# Mutating a minibinder against a Streptosporangium pectate lyase

The target was a pectate lyase from Streptosporangium, possibly just one domain of the enzyme.

Target sequence: MGQVPHAAVVLEGLDEQQGENFGKLYRSCGNCSKQYQRNVVISNVVATTPGKVIAGINTNYGDTARLSSIRIVDDSSRKVVICGKYKGVTSGEPSHIGSGADGVNCLYSSSDISYS

Starting design, a minibinder of 79 residues: DEDQVIKIYDGFDEEDVKESLKNLQGFIKSLIKKTGEPYEVELIGIGIKLTIDKDLNLSAEFTDPEAEKVDITVIIRKL

Co-folded model of the target and the binder:
């Protein structure tokens, strides 16, 4: 992992327009030019609808997302994706291949998720 | 009342930082639209703190300009 120039990187990340559909809490980079396994632990999060993803990860690189104490508000139709699975690429568009706990990449159980 | 915590292990390069900032902005703005409250996001490890107010105005502060970390912790706080 290389060192990142903070100011330039922060400014590029903050240039996104309000209103972009980035309702994802965490998305392991799906089309970064350099790819490697990324592992995330997400805990004590509150999320609401519509169209939200808590964690999106690239299973073809061995990514893991371990989730606990996730509260989903106002999602009676279960539209929030807890853990989205993708085939990541090094250019172009990643492809969505599934979602949900699997004991390998998406690491959580139903007791980790609550709806209100 | 409790902080929301995201811990990222095994690397966080320049493209990761850009992607995370885009995703976090969208996530927090949807929380603010629901709650009407401002939020703060601290990215420990890359030394950045973001504040997004009730009107969705973003400000950023460098909390450690010398930060160079492999592991990143993101803390989301309602203000």
């Amino acid at each position: 992992m290389g060192q990142v120039p903070h100011a330039a990187v922060v400014l590029e990340g903050l240039d996104e327009q309000q209103g972009e559909n980035f309702g994802k809490l965490y998305r392991s980079c799906g089309n970064c030019s350099k790819q490697y396994q990324r592992n995330v632990v997400i805990s004590n999060v509150v999320a609401t609808t519509p169209g939200k993803v808590i964690a999106g990860i690239n299973t073809n690189y061995g990514d893991t997302a371990r989730l606990s104490s996730i509260r989903i508000v106002d999602d009676s139709s279960r539209k929030v994706v807890i853990c989205g699975k993708y085939k990541g690429v090094t250019s172009g568009e990643p492809s969505h291949i599934g979602s949900g706990a699997d004991g390998v990449n998406c690491l959580y159980s139903s007791s980790d998720i609550s709806y209100s | 009342d409790e902080d929301q915590v995201i811990k990222i292990y095994d690397g966080f390069d320049e493209e990761d930082v850009k992607e995370s900032l885009k995703n976090l902005q969208g996530f927090i703005k949807s929380l603010i639209k629901k709650t009407g409250e401002p939020y703060e996001v601290e990215l420990i490890g890359i030394g950045i703190k973001l504040t997004i107010d009730k009107d969705l105005n973003l400000s950023a502060e460098f909390t450690d300009p010398e930060a160079e970390k492999v592991d990143i912790t993101v803390i989301i706080r309602k203000l």

All structures and binding effects described here were inferred by computation, not observed in experiments.

The binder's first strand paired with a target strand, with Val5, Lys7 and Tyr9 making backbone hydrogen bonds to target Ser43, Val41 and Asn39. Its first helix lay across the neighboring surface, where Asp16 formed a salt bridge with target Arg38 and Phe27 rested on target Lys24, Leu25 and Ala47. A script chose the mutations, each time altering the binder that was the best design so far.

## Round 1: Val17Ile/Leu24Thr

Both positions were in the binder's helix, where Val17 packed against target Val9 and Leu24 grazed target Leu25. The variant underperformed the starting design in silico by a wide margin and could not be placed reliably on the target. Extra bulk at 17 or lost hydrophobicity at 24 could have been responsible.

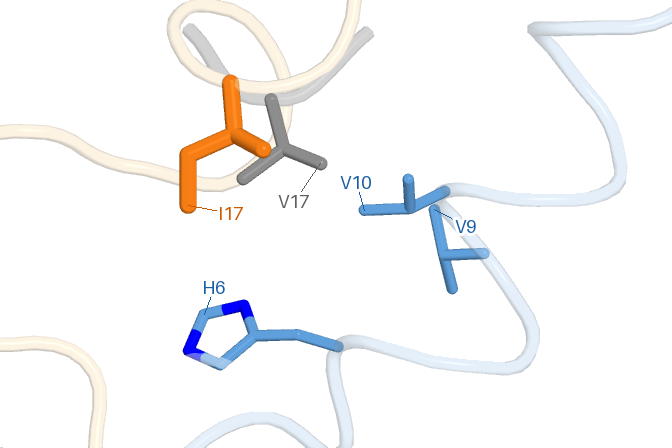
Val17Ile near target His6, Val9 and Val10, with the old side chain in gray, the new one in orange and target residues in blue. Throughout, dashed lines are the polar contacts of just the one model drawn; a bond that most other predictions lack is treated as absent in the text.

## Round 2: Asp10Leu/Gly11Ile

At the end of the binder's first strand, Asp10 hydrogen-bonded to target Asn39, while Gly11 brushed target Tyr36. This pair underperformed in silico, and its pose was uncertain. Leucine cannot make aspartate's side-chain hydrogen bond, and isoleucine may have restricted a backbone that needed glycine's flexibility.

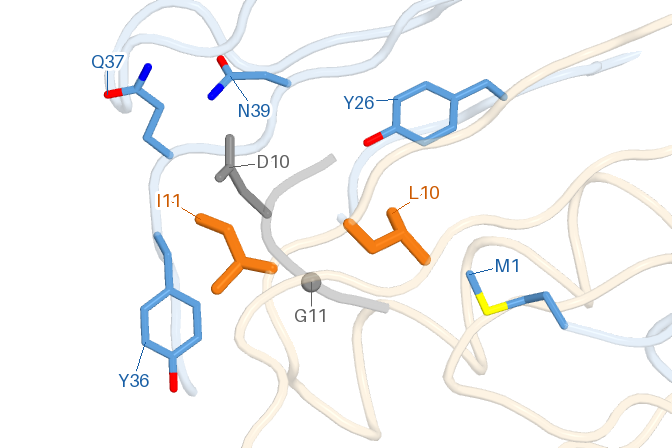
Asp10Leu/Gly11Ile with target Tyr26, Tyr36, Gln37 and Asn39.

## Round 3: Asp13Leu

Asp13, in the binder loop leading into the helix, hydrogen-bonded to target Tyr36. With leucine there, the design underperformed badly in silico, and no dependable pose emerged. This single mutation suggested that the site needed a polar partner for the tyrosine, although aspartate may also have stabilized the start of the helix.

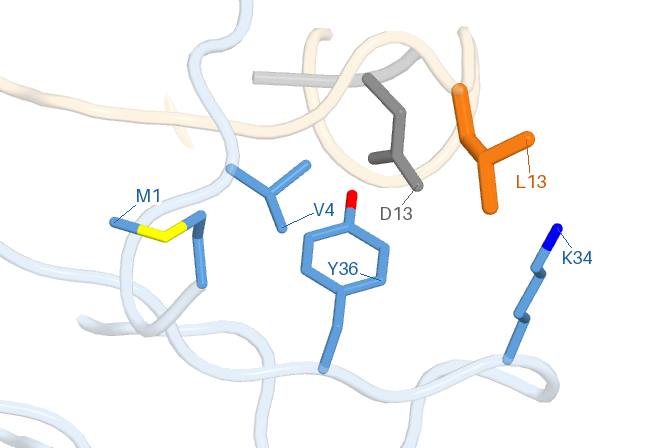
Asp13Leu beside target Lys34 and Tyr36.

## Round 4: Glu15Asp/Gln25Thr

In the binder's helix, Glu15 touched target Cys32 and hydrogen-bonded to the backbone of target Ser33. Gln25 bonded to the backbone of target Gly13 and lay against target Leu14. The result was severe underperformance in silico, with no trustworthy placement. Both replacements stayed polar but were shorter, so either might have fallen short of its partner.

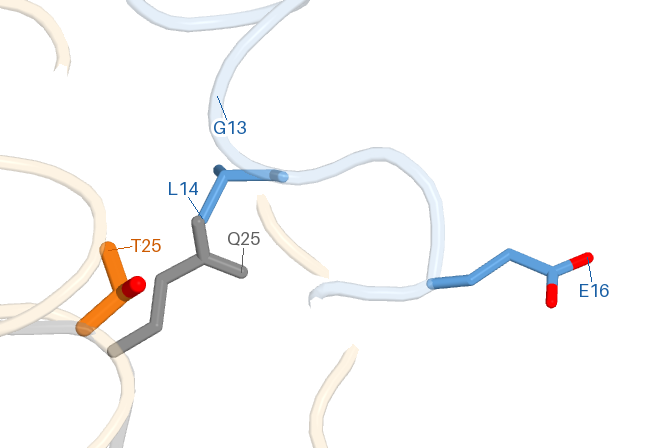
Gln25Thr near target Gly13, Leu14 and Glu16.

## Round 5: Ser20Thr/Leu21Ile/Phe27Tyr

Along the binder's helix, Ser20 had no lasting target contact, Leu21 packed on target Val10 and Gly13, and Phe27 on target Lys24, Leu25 and Ala47. The triple mutant outperformed the starting design in silico and became the best design so far.

The pose shifted. Tyr27 lay against target Phe22 and Leu25 and hydrogen-bonded to the backbone of target Val46, Thr20 grazed target Tyr26, and Ile21 lost steady contact. Binder Val17 and Lys18 let go of target Val9 and Glu12, respectively. In exchange, binder Ile32 met target Leu11, and Tyr39 and Val41 in the binder's second strand formed backbone hydrogen bonds with target Leu11 and Val9. The tyrosine hydroxyl and the new strand pairing were plausible contributors, but no mutation was tested alone.

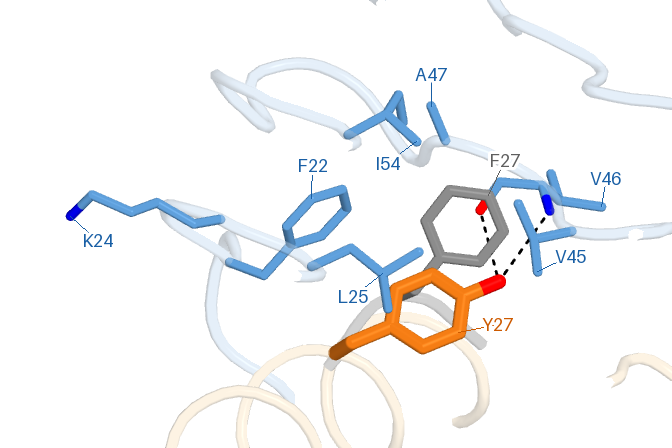
Phe27Tyr among target Phe22, Lys24, Leu25, Val46 and Ala47.

## Round 6: Ser30Glu

Ser30 in the binder's helix now sat against target Phe22. Glutamate underperformed the best design so far in silico. It held no steady contact, and although binder Phe12 gained packing on target Tyr26, binder Ile8 and Glu42 lost theirs on target Tyr26 and Ala8. Serine's small polar side chain probably fitted beside the aromatic ring better than a long, charged one.

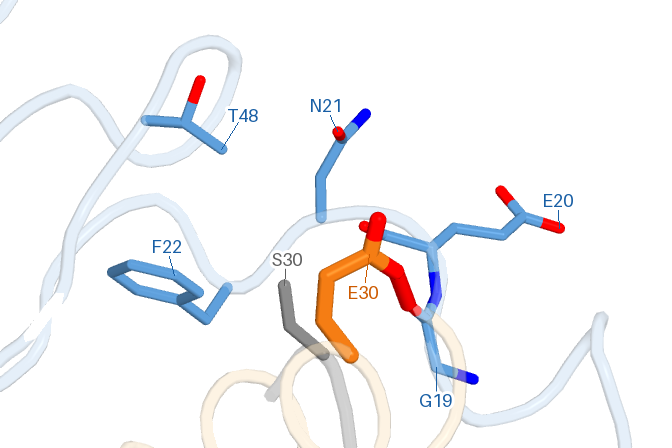
Ser30Glu near target Glu20, Asn21 and Phe22.

## Round 7: Leu50Val

Leu50, in the binder's third strand, only skimmed target Ala7. Shortening it gave a design that underperformed in silico. Val50 skimmed the same residue and binder Phe12 gained packing on target Tyr26, so the contacts did not explain the decline. The binder's own core may have been less well filled.

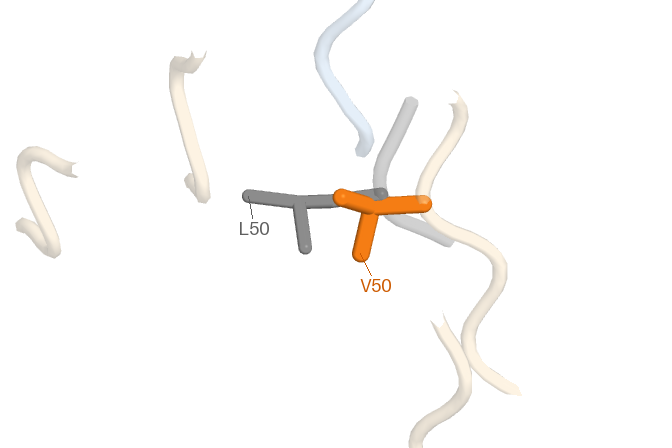
Leu50Val, with no target residue near enough to be drawn.

## Round 8: Thr20Ile/Ser30Ala/Leu43Asn

The binder's Thr20 grazed target Tyr26, Ser30 packed on target Phe22, and Leu43 in the second strand shared a backbone hydrogen bond with target Ala7. In silico, the combination underperformed.

Ile20 still grazed target Tyr26, but the pose moved, leaving Ala30 just brushing target Glu16 and Asn43 without steady contact. The links from binder Ile32, Tyr39 and Val41 to target Leu11 and Val9 also disappeared. Asparagine favors strands less than leucine does and may have loosened the pairing, though the other mutations could have contributed.

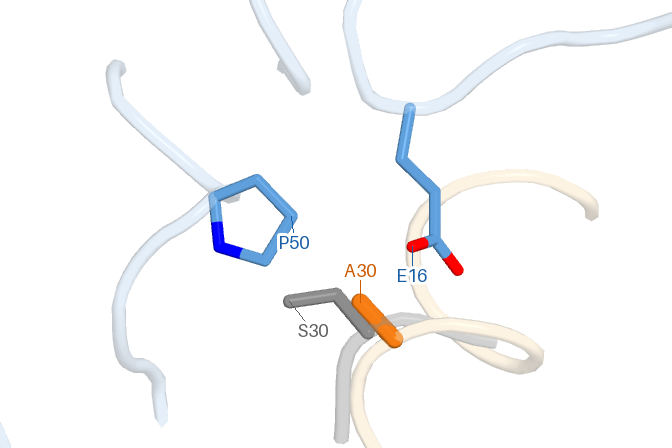
Ser30Ala near target Glu16 and Pro50, with the old binder laid onto the new pose.

## Round 9: Phe12Asp/Gly26Thr/Glu40Phe

Binder Phe12 in the loop and Gly26 in the helix lightly touched target Tyr26 and Phe22, respectively, while Glu40 in the second strand rested on target Val10. This variant heavily underperformed in silico and had no reliable pose. Crowding at 26 or 40, or a charge replacing the ring at 12, were all possible causes.

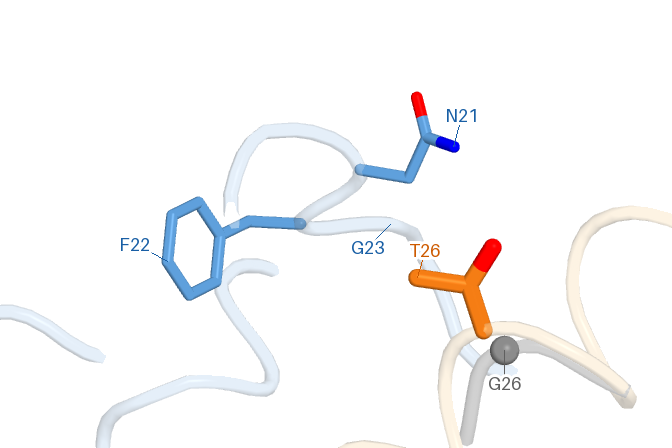
Gly26Thr near target Asn21, Phe22 and Gly23.

## Round 10: Asp10Tyr/Leu31Met

By now binder Asp10 only brushed the target stretch from Tyr36 to Asn39, and Leu31 in the helix grazed target Val46. The pair underperformed the best design so far in silico. Tyr10 packed on target Asn39, but Met31 made no steady contact and binder Gln4 left target Val45. As in round 2, a small acidic residue may have suited this polar patch better, but neither round changed Asp10 alone.

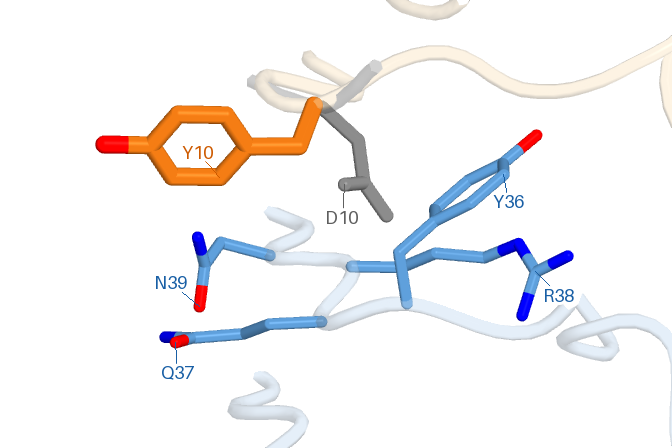
Asp10Tyr beside target Tyr36, Gln37, Arg38 and Asn39.

## Round 11: Lys18Ile/Ala60Phe

Neither Lys18 in the binder's helix nor Ala60 in its fourth strand had a steady target contact. The double mutant outperformed in silico and was carried forward. The new residues also stayed clear of the target, so the interface offered no explanation. Larger hydrophobic surfaces may have improved packing within the binder.

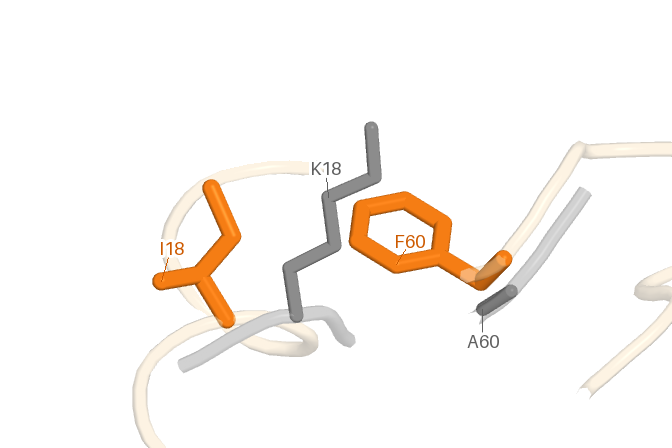
Lys18Ile/Ala60Phe, with no target residue close enough to be drawn.

## Round 12: Tyr9Glu

Tyr9 in the binder's first strand made a backbone hydrogen bond with target Asn39 and covered target Asn39 and Val41. Replacing it with glutamate led to underperformance in silico.

Glu9 kept the Asn39 contacts but lost Val41, and the pose shifted. Binder Asp13, Glu14 and Glu15 gained contacts, while binder Asp3, Asn23 and Tyr27 lost theirs with target Asn44, Lys24 and Phe22. An aromatic ring was probably a better cover for this strand surface than a carboxylate.

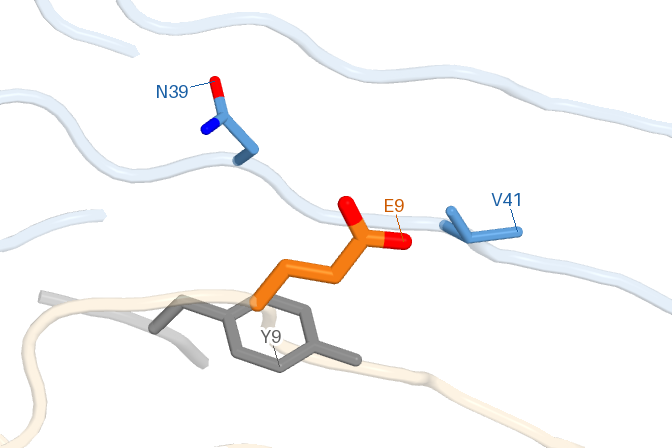
Tyr9Glu with target Asn39 and Val41.

## Round 13: Asp16Ser

Asp16, early in the binder's helix, packed against target Arg38 and formed a salt bridge with it. Serine strongly outperformed aspartate in silico, making this the best design so far.

Ser16 hydrogen-bonded to target Arg38. Binder Asp10 gave up a hydrogen bond with target Asn39, formed one with target Tyr36 and settled against Arg38, while binder Ile6 gained contact with target Val45. Removing one acid from a very acidic stretch of the binder may have eased repulsion and made room for Asp10 at the arginine.

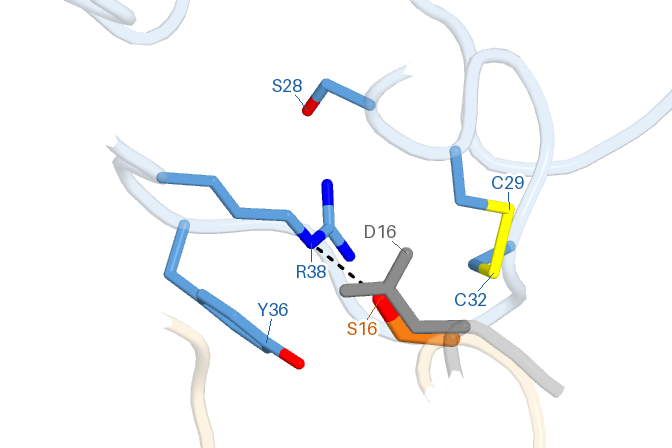
Asp16Ser near target Cys29, Cys32, Tyr36 and Arg38.

## Round 14: Val5Met/Tyr39Val

Val5 and Tyr39, in the binder's first and second strands, made backbone hydrogen bonds with target Ser43 and Leu11, respectively. The variant underperformed sharply in silico, and its placement was unreliable. Such bonds need no particular side chain, so the harm may have come indirectly, through the packing that held either strand in place.

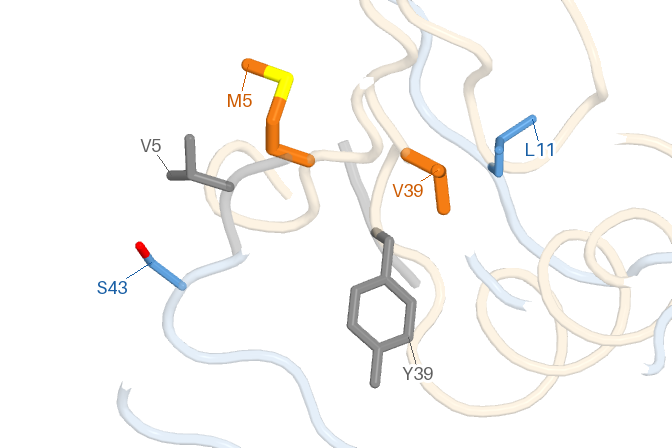
Val5Met/Tyr39Val with target Leu11 and Ser43, the variant laid onto the earlier design's pose.

## Round 15: Glu19Leu

Glu19 in the binder's helix lay against target Cys29. Leucine underperformed by a large margin in silico, leaving no credible pose. That contact alone did not account for the drop, but a flexible, charged side chain may have suited the surroundings better than a branched, hydrophobic one.

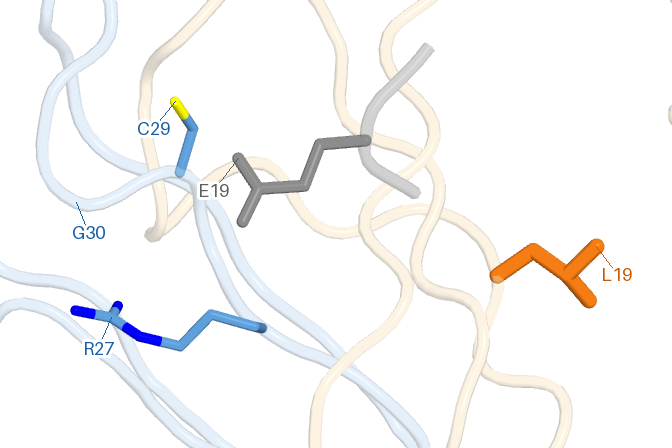
Glu19Leu near target Arg27, Cys29 and Gly30, the variant laid onto the earlier design's pose.

## Round 16: Ile32Pro

Ile32, late in the binder's helix, packed against target Leu11 and Leu14. The proline variant performed about the same in silico and was not kept. Pro32 made no steady contact, but binder Lys29 gained packing and a backbone hydrogen bond with target Glu20, and binder Glu40 met target Ala8. These gains may have offset the loss.

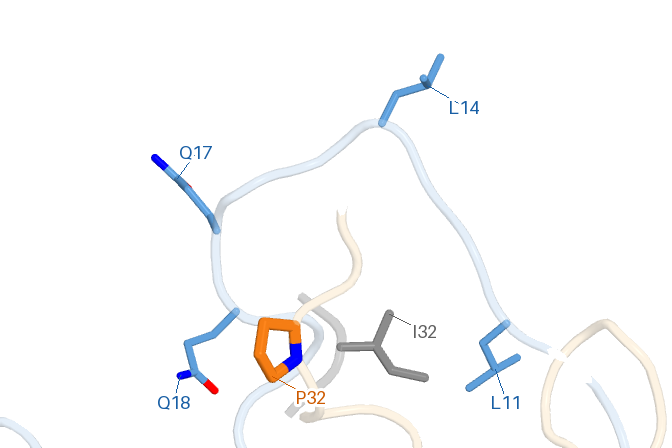
Ile32Pro near target Leu11, Leu14, Gln17 and Gln18.

## The best design and what the target wants

The best design overall came from round 13 and carried Asp16Ser/Lys18Ile/Ser20Thr/Leu21Ile/Phe27Tyr/Ala60Phe. It far outperformed the start in silico, and its interface was predicted with confidence.

Final design: DEDQVIKIYDGFDEESVIETIKNLQGYIKSLIKKTGEPYEVELIGIGIKLTIDKDLNLSFEFTDPEAEKVDITVIIRKL

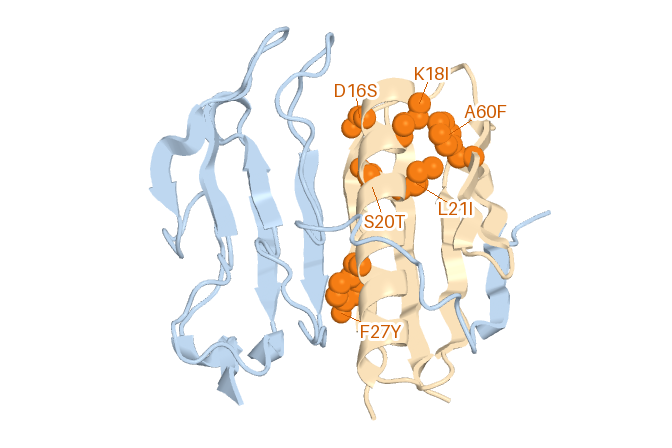
The final complex, with the target in pale blue, the binder in pale orange and side chains that differ from the start as orange spheres.

The predictions favor a binder that pairs with two target strands. Binder positions 5, 7 and 9 bond to the backbone of target Ser43, Val41 and Asn39, while positions 39, 41, 43 and 45 bond to target Leu11, Val9, Ala7 and Pro5. Hydrophobic side chains accompany this pairing, with binder Ile6 on target Leu25, Ile42 and Val45, and binder Ile8 on target Tyr26. Binder position 9 prefers tyrosine to glutamate.

Around target Tyr36 and Arg38, the predictions favor polar partners: aspartate at binder position 13, probably also at 10, and neutral serine at 16. Glutamates at binder positions 15 and 19 reach target Cys32, Ser33 and Cys29, with firmer evidence for 19. Farther along, serine at 30 suits target Phe22, and tyrosine at 27 offers a ring to target Leu25 and a hydrogen bond to the backbone of target Val46, though it arrived with other mutations. Away from the main contacts, the models favor keeping Leu50 and the Ile18/Phe60 pair.

The predictions argue against leucine at binder positions 13 or 19, glutamate at 9 or 30, and combinations that unsettle the paired strands. They also caution against prizing every contact, since the packing at position 32 could be exchanged for other contacts and giving up the salt bridge at 16 brought a large computed gain.